# Nanobody variants against a Ruminococcus excisionase-family protein

Target, a DNA binding domain-containing protein of the excisionase family (possibly one domain of it): MDDTSEITETEESQPNTNDVYHTMFADYPDIVGAKQLCEMLDLKYRTVCKFVREGKIPRMPHGRKIRVAKIEVINYVLQRAQNKP

Starting nanobody (VHH): QGQLVESGGGLVQPGGSLRLSCADAGSSSSTGIMAWYRQAPGKERELVARITSGGHTIYADFVKGRFTISRDNAKSTLYLQMNSLKPEDTAMYYCARLGWEGGGFVAYWGQGTRVTVSA

Here is the predicted structure of the unmutated complex.
């Protein structure tokens, strides 16, 4: 089961969604609802619902209530992070 | 406009304590997420802790209970109590206000305060 391709410095899966953002949400369960999303992202309920409805944050496909994997929240934040001096 | 001013950094021995403060001069009320980040020489800037407008706190794994983030909404001030300091905590510490603007997750940064933990 030798795969020498791992030696080539391919940084596709960096350390990888930085432990910092995983720790940012450490107190939350792996699956979160809309109220938890509001708290995690410091957004109003209507805004969170809009984000999920528009597909900006992928939701679990089943059920009437919004349920989102925490990792999807982390990925969304990381992709959109900006710094201003 | 979020002007953030950090203070309380300094030189401390291993095992010592420091309390960092951050005044949020650009806001009369504490809205948005407030956070402490740090950047050691030659390293990427990394989150230390954050606190939401509702008071919910989150810490980086390396903190391991040694630091406590808090905010005083009446004074528009963010704090970081740092205990049991180690040489690896040596870094520039930055205050940040984070929020969603125009579809981006925007961080406004202070100038930083230096913490040096000298073995």
């Amino acid at each position: 089961m030798d795969d020498t391709s791992e030696i080539t410095e391919t940084e596709e899966s960096q350390p990888n969604t930085n432990d910092v953002y995983h720790t940012m949400f450490a107190d939350y369960p792996d699956i979160v609802g809309a109220k938890q999303l509001c708290e995690m992202l410091d957004l109003k309920y209507r805004t969170v619902c809009k984000f999920v409805r528009e597909g900006k944050i992928p939701r679990m496909p089943h059920g009437r209530k919004i349920r989102v994997a925490k990792i999807e929240v982390i990925n969304y934040v990381l992709q959109r992070a900006q710094n201003k001096p | 406009q979020g002007q953030l001013v950090e203070s309380g950094g300094g030189l401390v021995q291993p095992g010592g304590s420091l309390r960092l403060s951050c005044a949020d001069a650009g806001s009369s009320s504490s809205t948005g997420i407030m956070a402490w980040y740090r950047q050691a020489p030659g390293k990427e800037r990394e989150l230390v802790a954050r606190i939401t407008s509702g008071g919910h706190t989150i810490y980086a794994d390396f903190v391991k209970g040694r630091f406590t983030i808090s905010r005083d909404n009446a004074k528009s001030t963010l704090y970081l109590q740092m205990n049991s300091l180690k040489p690896e905590d040596t870094a520039m510490y930055y205050c940040a206000r984070l929020g969603w603007e125009g579809g981006g997750f925007v961080a406004y940064w202070g100038q930083g305060t230096r913490v040096t933990v000298s073995a």

In the starting complex, the binder's CDR3 pairs backbone to backbone with target R80, Q82 and K84, and its W100 lies against target L43, Y76, V77 and R80. CDR1 and CDR2 meet target D42, and CDR2 also reaches M24, Y28 and E39. Residues are numbered sequentially along each chain, not by an antibody scheme.

All structures and outcomes here are computed predictions, unverified by measurement.

## V106P

V106P renders the binder less potent in predicted binding. V106, in CDR3, rests against target K84, and the proline variant cannot be placed reliably. Proline restricts the backbone, so it may distort the pairing made by its neighbours F105 and A107.

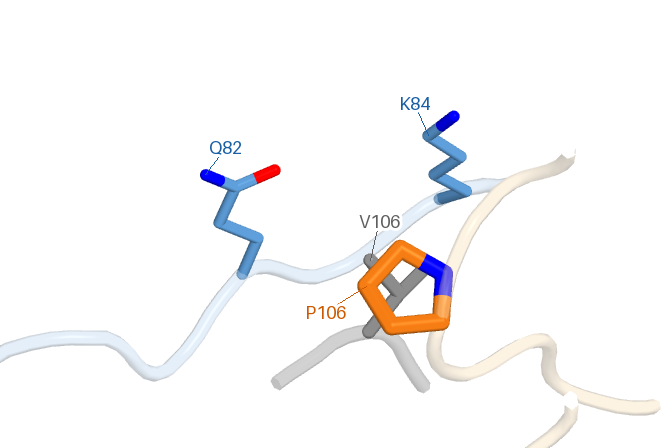
V106P laid onto the earlier pose near target Q82 and K84, with the old side chain gray, the new one orange and target residues blue. Dashes in these pictures mark polar contacts in a single prediction; the text counts only contacts that most of the models share.

## A107E

The modelled grip of the A107E variant loosens. The backbone of CDR3 residue A107 hydrogen-bonds to those of target Q82 and K84. Glutamate leaves the binding geometry uncertain, perhaps because a long, charged side chain fits poorly beside the paired strands.

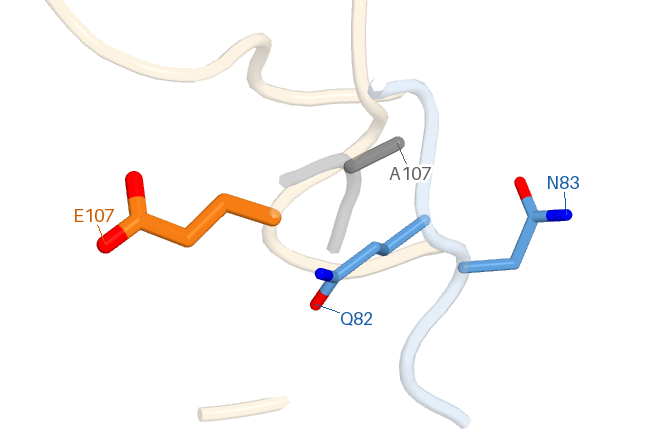
A107E laid onto the earlier pose, beside target Q82 and N83.

## S53K

Predicted binding after S53K: reduced, tentatively. S53, in CDR2, hydrogen-bonds to target D42. Lysine could in principle attract that aspartate, but no dependable complex emerges, suggesting that a short hydrogen-bond donor fits better.

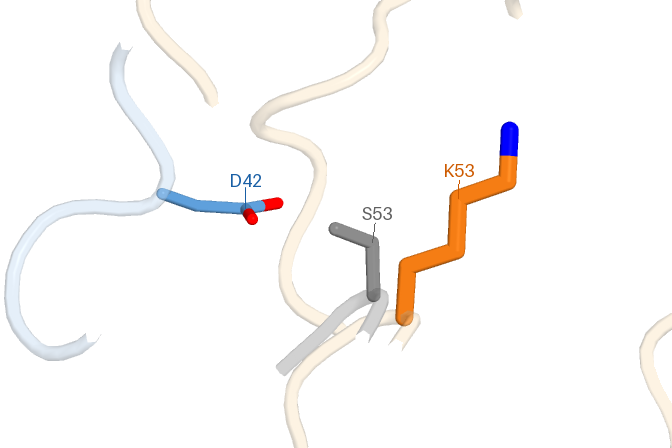
S53K laid onto the earlier pose, beside target D42.

## A107Q

Per the model, A107Q probably lowers affinity. Alanine's pairing with target Q82 and K84 gives way to an unsettled arrangement. Glutamine is neutral and about as large as glutamate, so size is a likelier shared problem than charge.

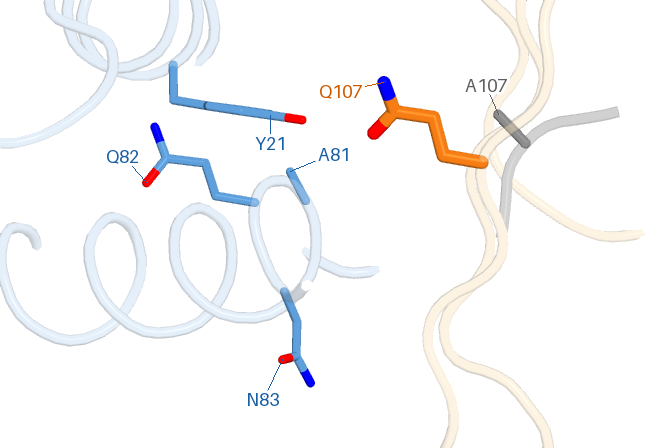
A107Q with target Y21, A81, Q82 and N83.

## F105Y

With F105Y, computed binding comes out weaker than for the best design so far, still the starting one. F105, in CDR3, lies against target V77 and pairs with the backbone of R80 and Q82. The variant's placement is uncertain, but the added hydroxyl may be costly against a nonpolar surface.

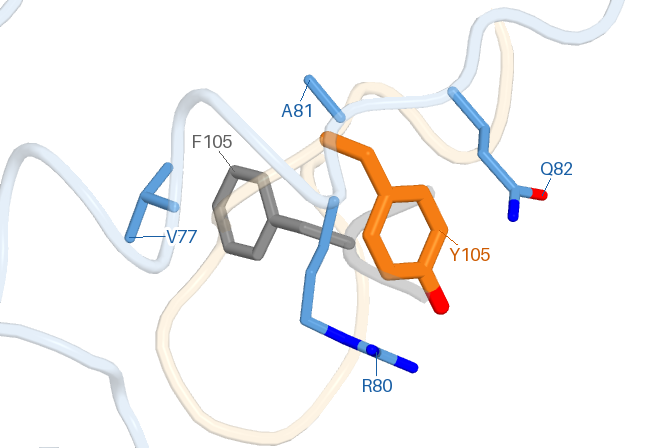
F105Y laid onto the earlier pose, near target V77, R80 and Q82.

## I33H

I33H renders the binder far less potent in the prediction. I33, in CDR1, leans on target D42 and hydrogen-bonds to it through the backbone. Histidine yields no trustworthy complex, and its polar ring may be a poor substitute for an aliphatic side chain.

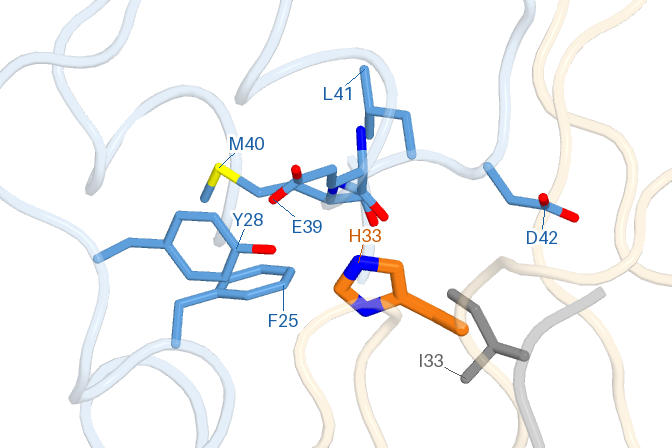
I33H among target F25, Y28, E39, M40 and D42.

## I58G

The predicted grip of the I58G variant tightens greatly, and the change is carried forward. I58, in CDR2, sits against target Y28, whereas glycine only grazes D27.

The gains appear elsewhere. Binder I33 now meets target M24, framework L47 makes a backbone hydrogen bond to target T23, and binder R50 trades packing against M24 for a hydrogen bond to its backbone. Removing bulk plausibly lets the binder settle against this helix.

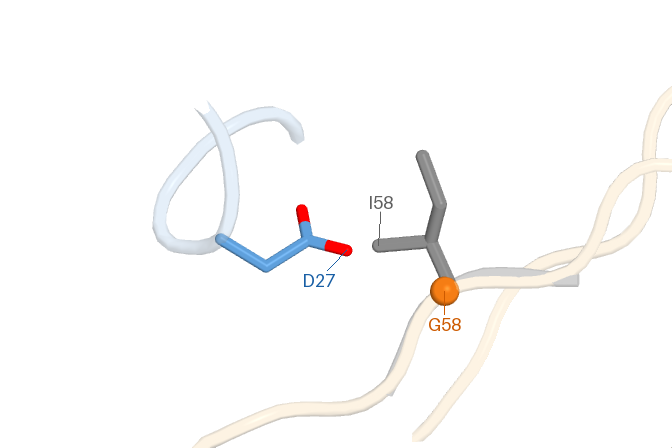
I58G near target D27, with the old binder laid onto the new pose.

## H56N/G58Y/W100L

Modelled binding after H56N/G58Y/W100L: sharply reduced, tentatively. In CDR2, N56 keeps histidine's contacts with target E39, and Y58 presses on D27. In CDR3, leucine loses tryptophan's hydrogen bond to the target L41 backbone and its packing against L43, Y76 and R80.

The binder shifts, losing backbone hydrogen bonds from L47 to target T23 and from S53 to target D42. Both the missing indole and the restored bulk at 58 could contribute.

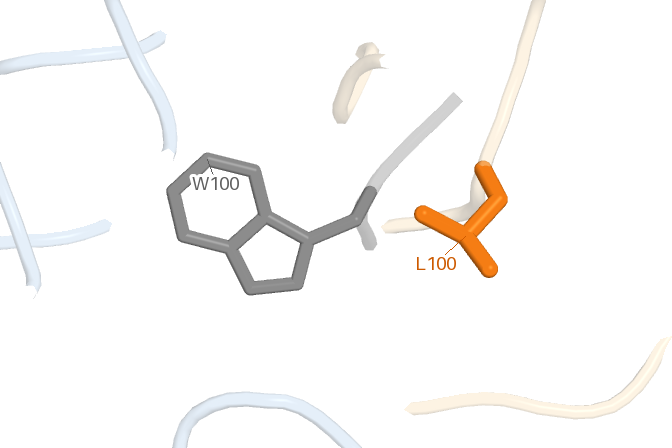
W100L, with the old binder laid onto the new pose and no target residue near enough to draw.

## L98F

Per the model, L98F probably boosts affinity, and it joins I58G in the best design so far. L98, in CDR3, contacts target Y21 and M24. Phenylalanine keeps these and reaches V20, so the larger ring appears to cover this hydrophobic helix face more fully.

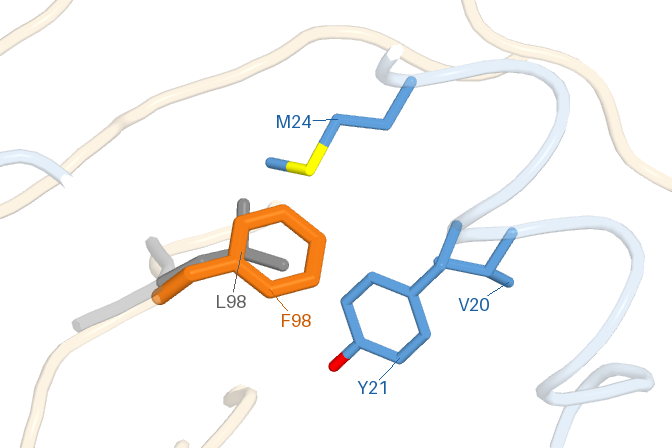
L98F with target V20, Y21 and M24.

## Y59K/G104E/F105Y

With Y59K/G104E/F105Y, predicted binding comes out weaker than for the best design so far. CDR2 position 59 skims target D27 either way. In CDR3, E104 settles against target Q82, which glycine only brushes, while V106 loses its contact there. Y105 keeps the backbone pairing but no longer packs against target R80. F105Y is the likeliest cause, since it also fares worse alone.

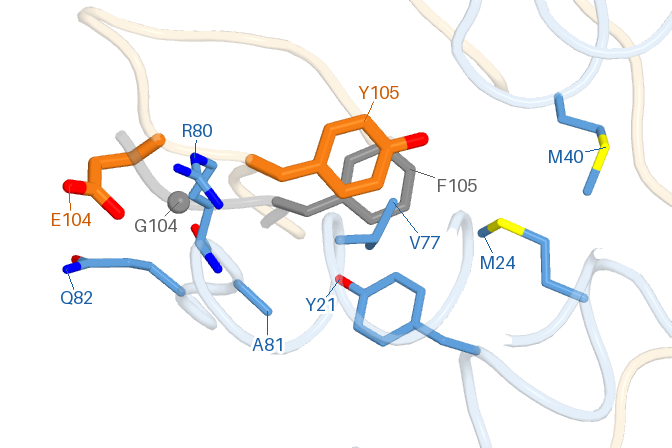
F105Y and G104E with target Y21, V77, R80 and Q82.

## G103P/G104S/A107R

G103P/G104S/A107R renders the binder far less potent in the model. The CDR3 glycines lightly touch the target around R80 and Q82, just ahead of the paired stretch that holds A107. The variant has no reliable placement. Lost flexibility and bulk at 107 are both plausible causes, but cannot be separated.

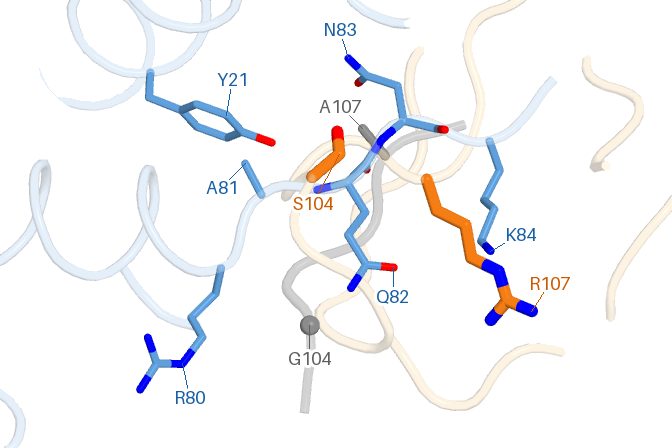
A107R and G104S laid onto the earlier pose, near target Y21 and R80 through K84.

## Y59H

The computed grip of the Y59H variant neither tightens nor loosens, so tyrosine stays. Either ring only brushes target D27, consistent with a position at the rim of the interface.

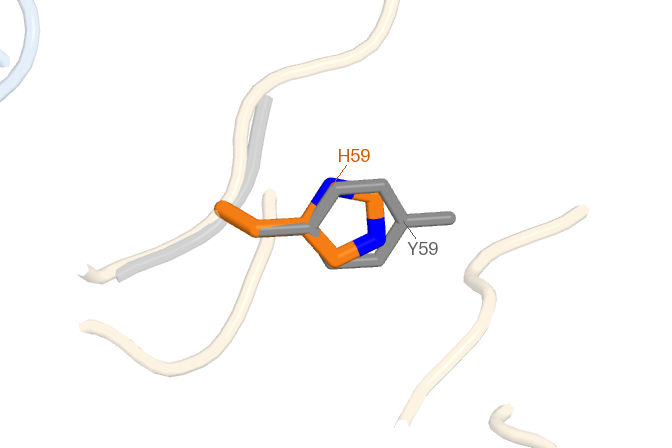
Y59H, with no target residue near enough to draw.

## G32N

Predicted binding after G32N: unchanged, tentatively. This CDR1 position hydrogen-bonds to target D42 through its backbone, which asparagine does too. Glycine stays.

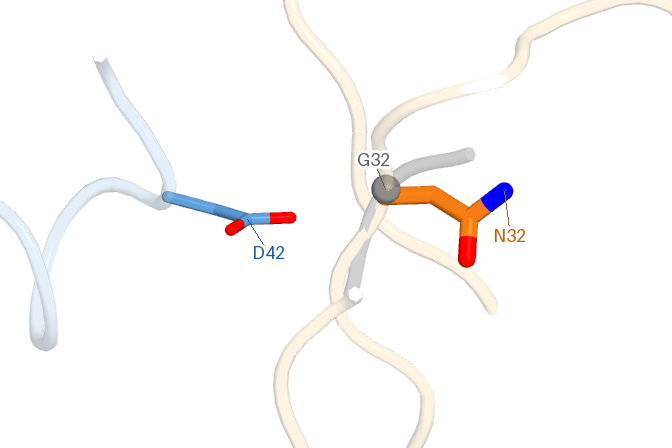
G32N beside target D42.

## Y108F

Per the model, Y108F probably does not alter affinity. Either ring at this CDR3 position lies against target K84, so the hydroxyl seems dispensable. Tyrosine stays.

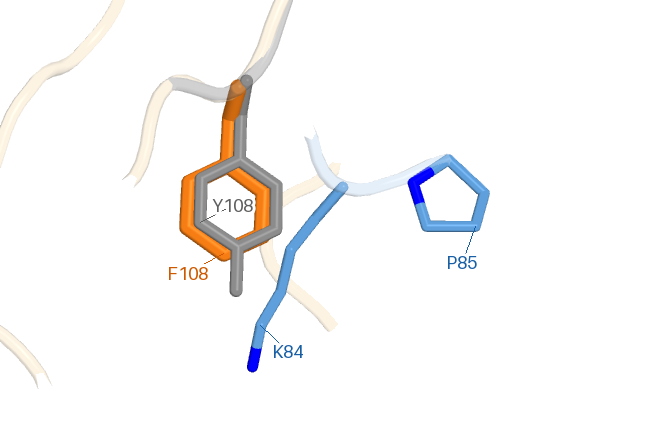
Y108F with target K84 and P85.

## H56T/G58Y/A107L

With H56T/G58Y/A107L, modelled binding comes out far weaker than for the best design so far. T56 nearly loses histidine's contact with target E39, and Y58 rests on A26 and D27. L107 reaches target V20 and Y21 but drops the backbone pairing with K84.

Although some contacts form elsewhere, binder L47 loses its hold on target T23 and M24. Bulk at 58 and 107 may displace the binder, though no change is isolated.

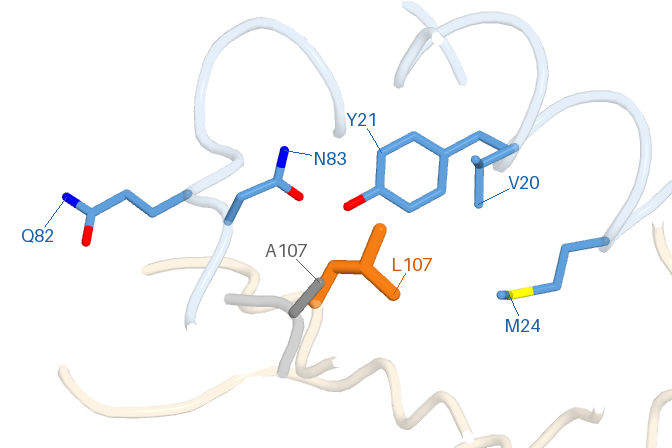
A107L with target V20, Y21, M24, Q82 and N83.

## I33L/R50K/G104D

I33L/R50K/G104D renders the binder more potent in predicted binding, and all three changes are carried forward. L33 keeps the packing against target M24 and D42 and adds a backbone hydrogen bond to D42. K50, in CDR2, retains arginine's bond to the target M24 backbone and its salt bridge with D27, but gives up Y28.

Where glycine makes only glancing contact, D104 forms a salt bridge with target R80 and lies against Q82. Binder W100 also gains target F51. The new charge pair is a reasonable explanation, but the credit belongs to the set.

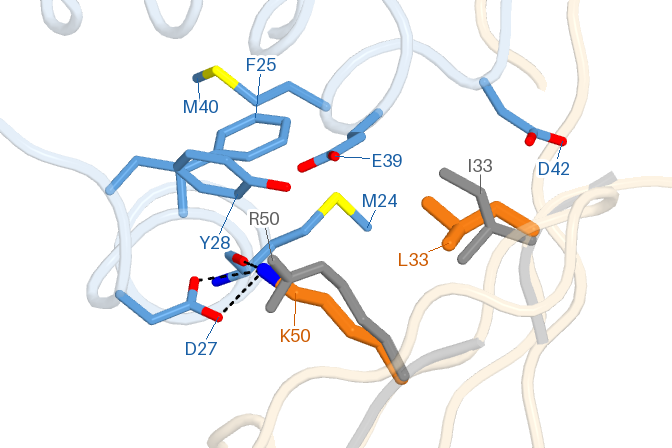
R50K and I33L with target M24, D27, Y28 and D42.

## G103D

The predicted grip of the G103D variant neither tightens nor loosens, so glycine stays. Aspartate keeps the backbone hydrogen bond to target R80 and adds a salt bridge with target K56. The contacts do not explain why this brings no gain.

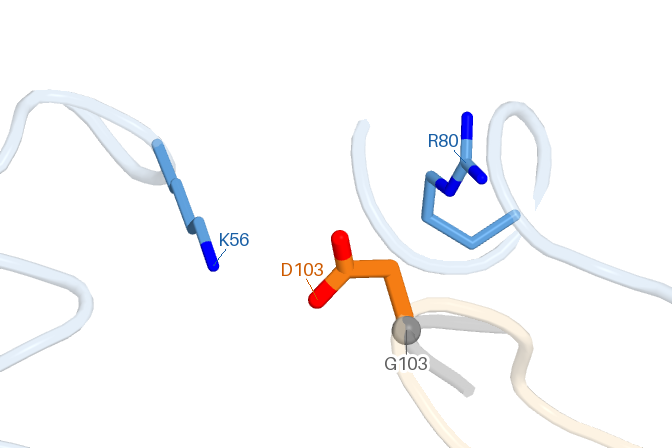
G103D with target K56 and R80.

## G54S/D104I/A107L

Computed binding after G54S/D104I/A107L: sharply reduced, tentatively. S54, in CDR2, loses glycine's faint touch on target D42. I104 still meets target Q82 but cannot form the salt bridge with R80. L107 keeps its backbone pairing, yet binder L33, E44 and L47 lose contacts with target D42, D19 and T23, respectively. The lost charge and the bulk at 107 may both matter.

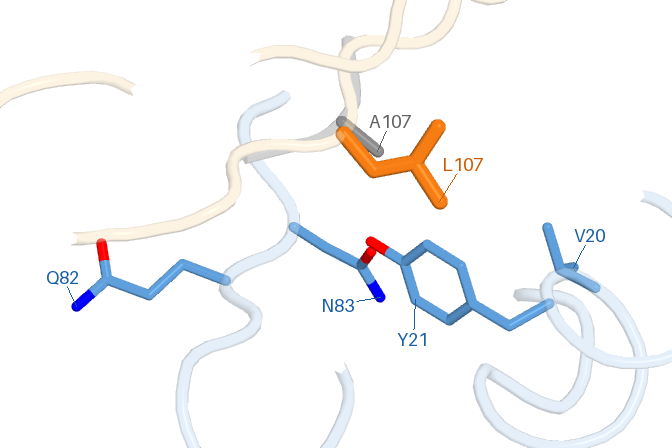
A107L with target V20, Y21, Q82 and N83.

## L33I

Per the model, L33I probably leaves affinity as it is, and leucine stays. Isoleucine still touches target D42 but loses the backbone bond to it and the contact with M24, while binder T52 leaves target E39. The tie suggests that the gain from I33L/R50K/G104D owes more to the other two changes.

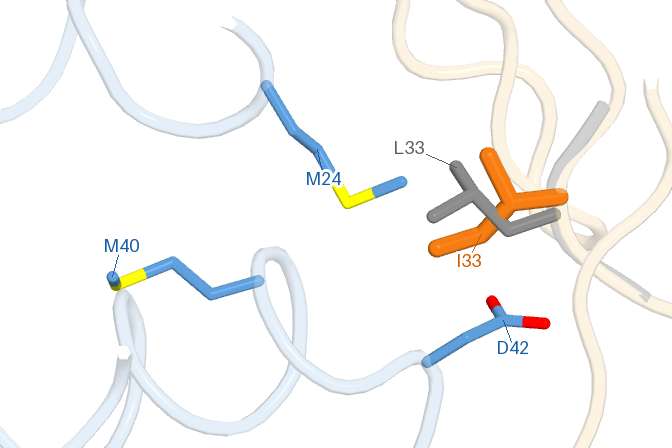
L33I with target M24, M40 and D42.

## I33L/R50K/I58G/L98F/G104D together

The overall best design carries these five changes. It is predicted to bind far better than the start, with a confidently modelled interface.

Its sequence: QGQLVESGGGLVQPGGSLRLSCADAGSSSSTGLMAWYRQAPGKERELVAKITSGGHTGYADFVKGRFTISRDNAKSTLYLQMNSLKPEDTAMYYCARFGWEGGDFVAYWGQGTRVTVSA

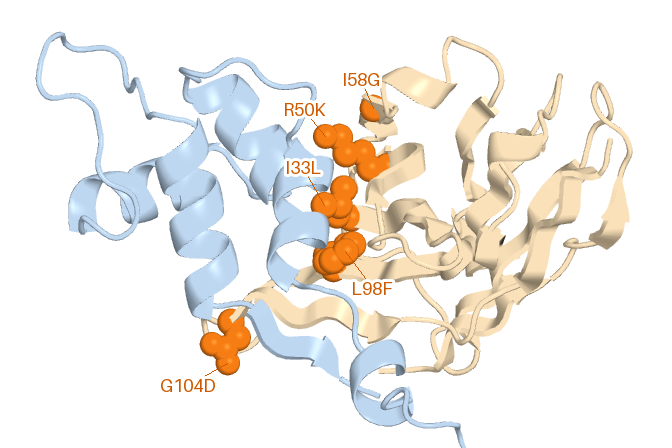
The whole final complex, with the target pale blue, the binder pale orange and side chains that differ from the start as orange spheres.

## What this target wants from a binder

The predictions favor a CDR3 that pairs with the target backbone from R80 to K84 through F105 and a small A107. Aromatic side chains cover the nonpolar surfaces: F98 on target V20, Y21 and M24, F105 near V77, and W100 against L43, F51 and Y76. The case for W100 rests on its contacts and one combined variant.

Around target D42, they favor an aliphatic residue at binder position 33 and serine at 53. Glycine at 58 appears to let the framework reach target T23. Binder K50 and D104 complement target D27 and R80, although neither change is tested alone and an extra salt bridge need not help. Binder positions 32, 59, 103 and 108 tolerate the single changes tried.

The predictions disfavor proline at binder position 106, tyrosine at 105, histidine at 33, lysine at 53, and bulky side chains at 58 or 107.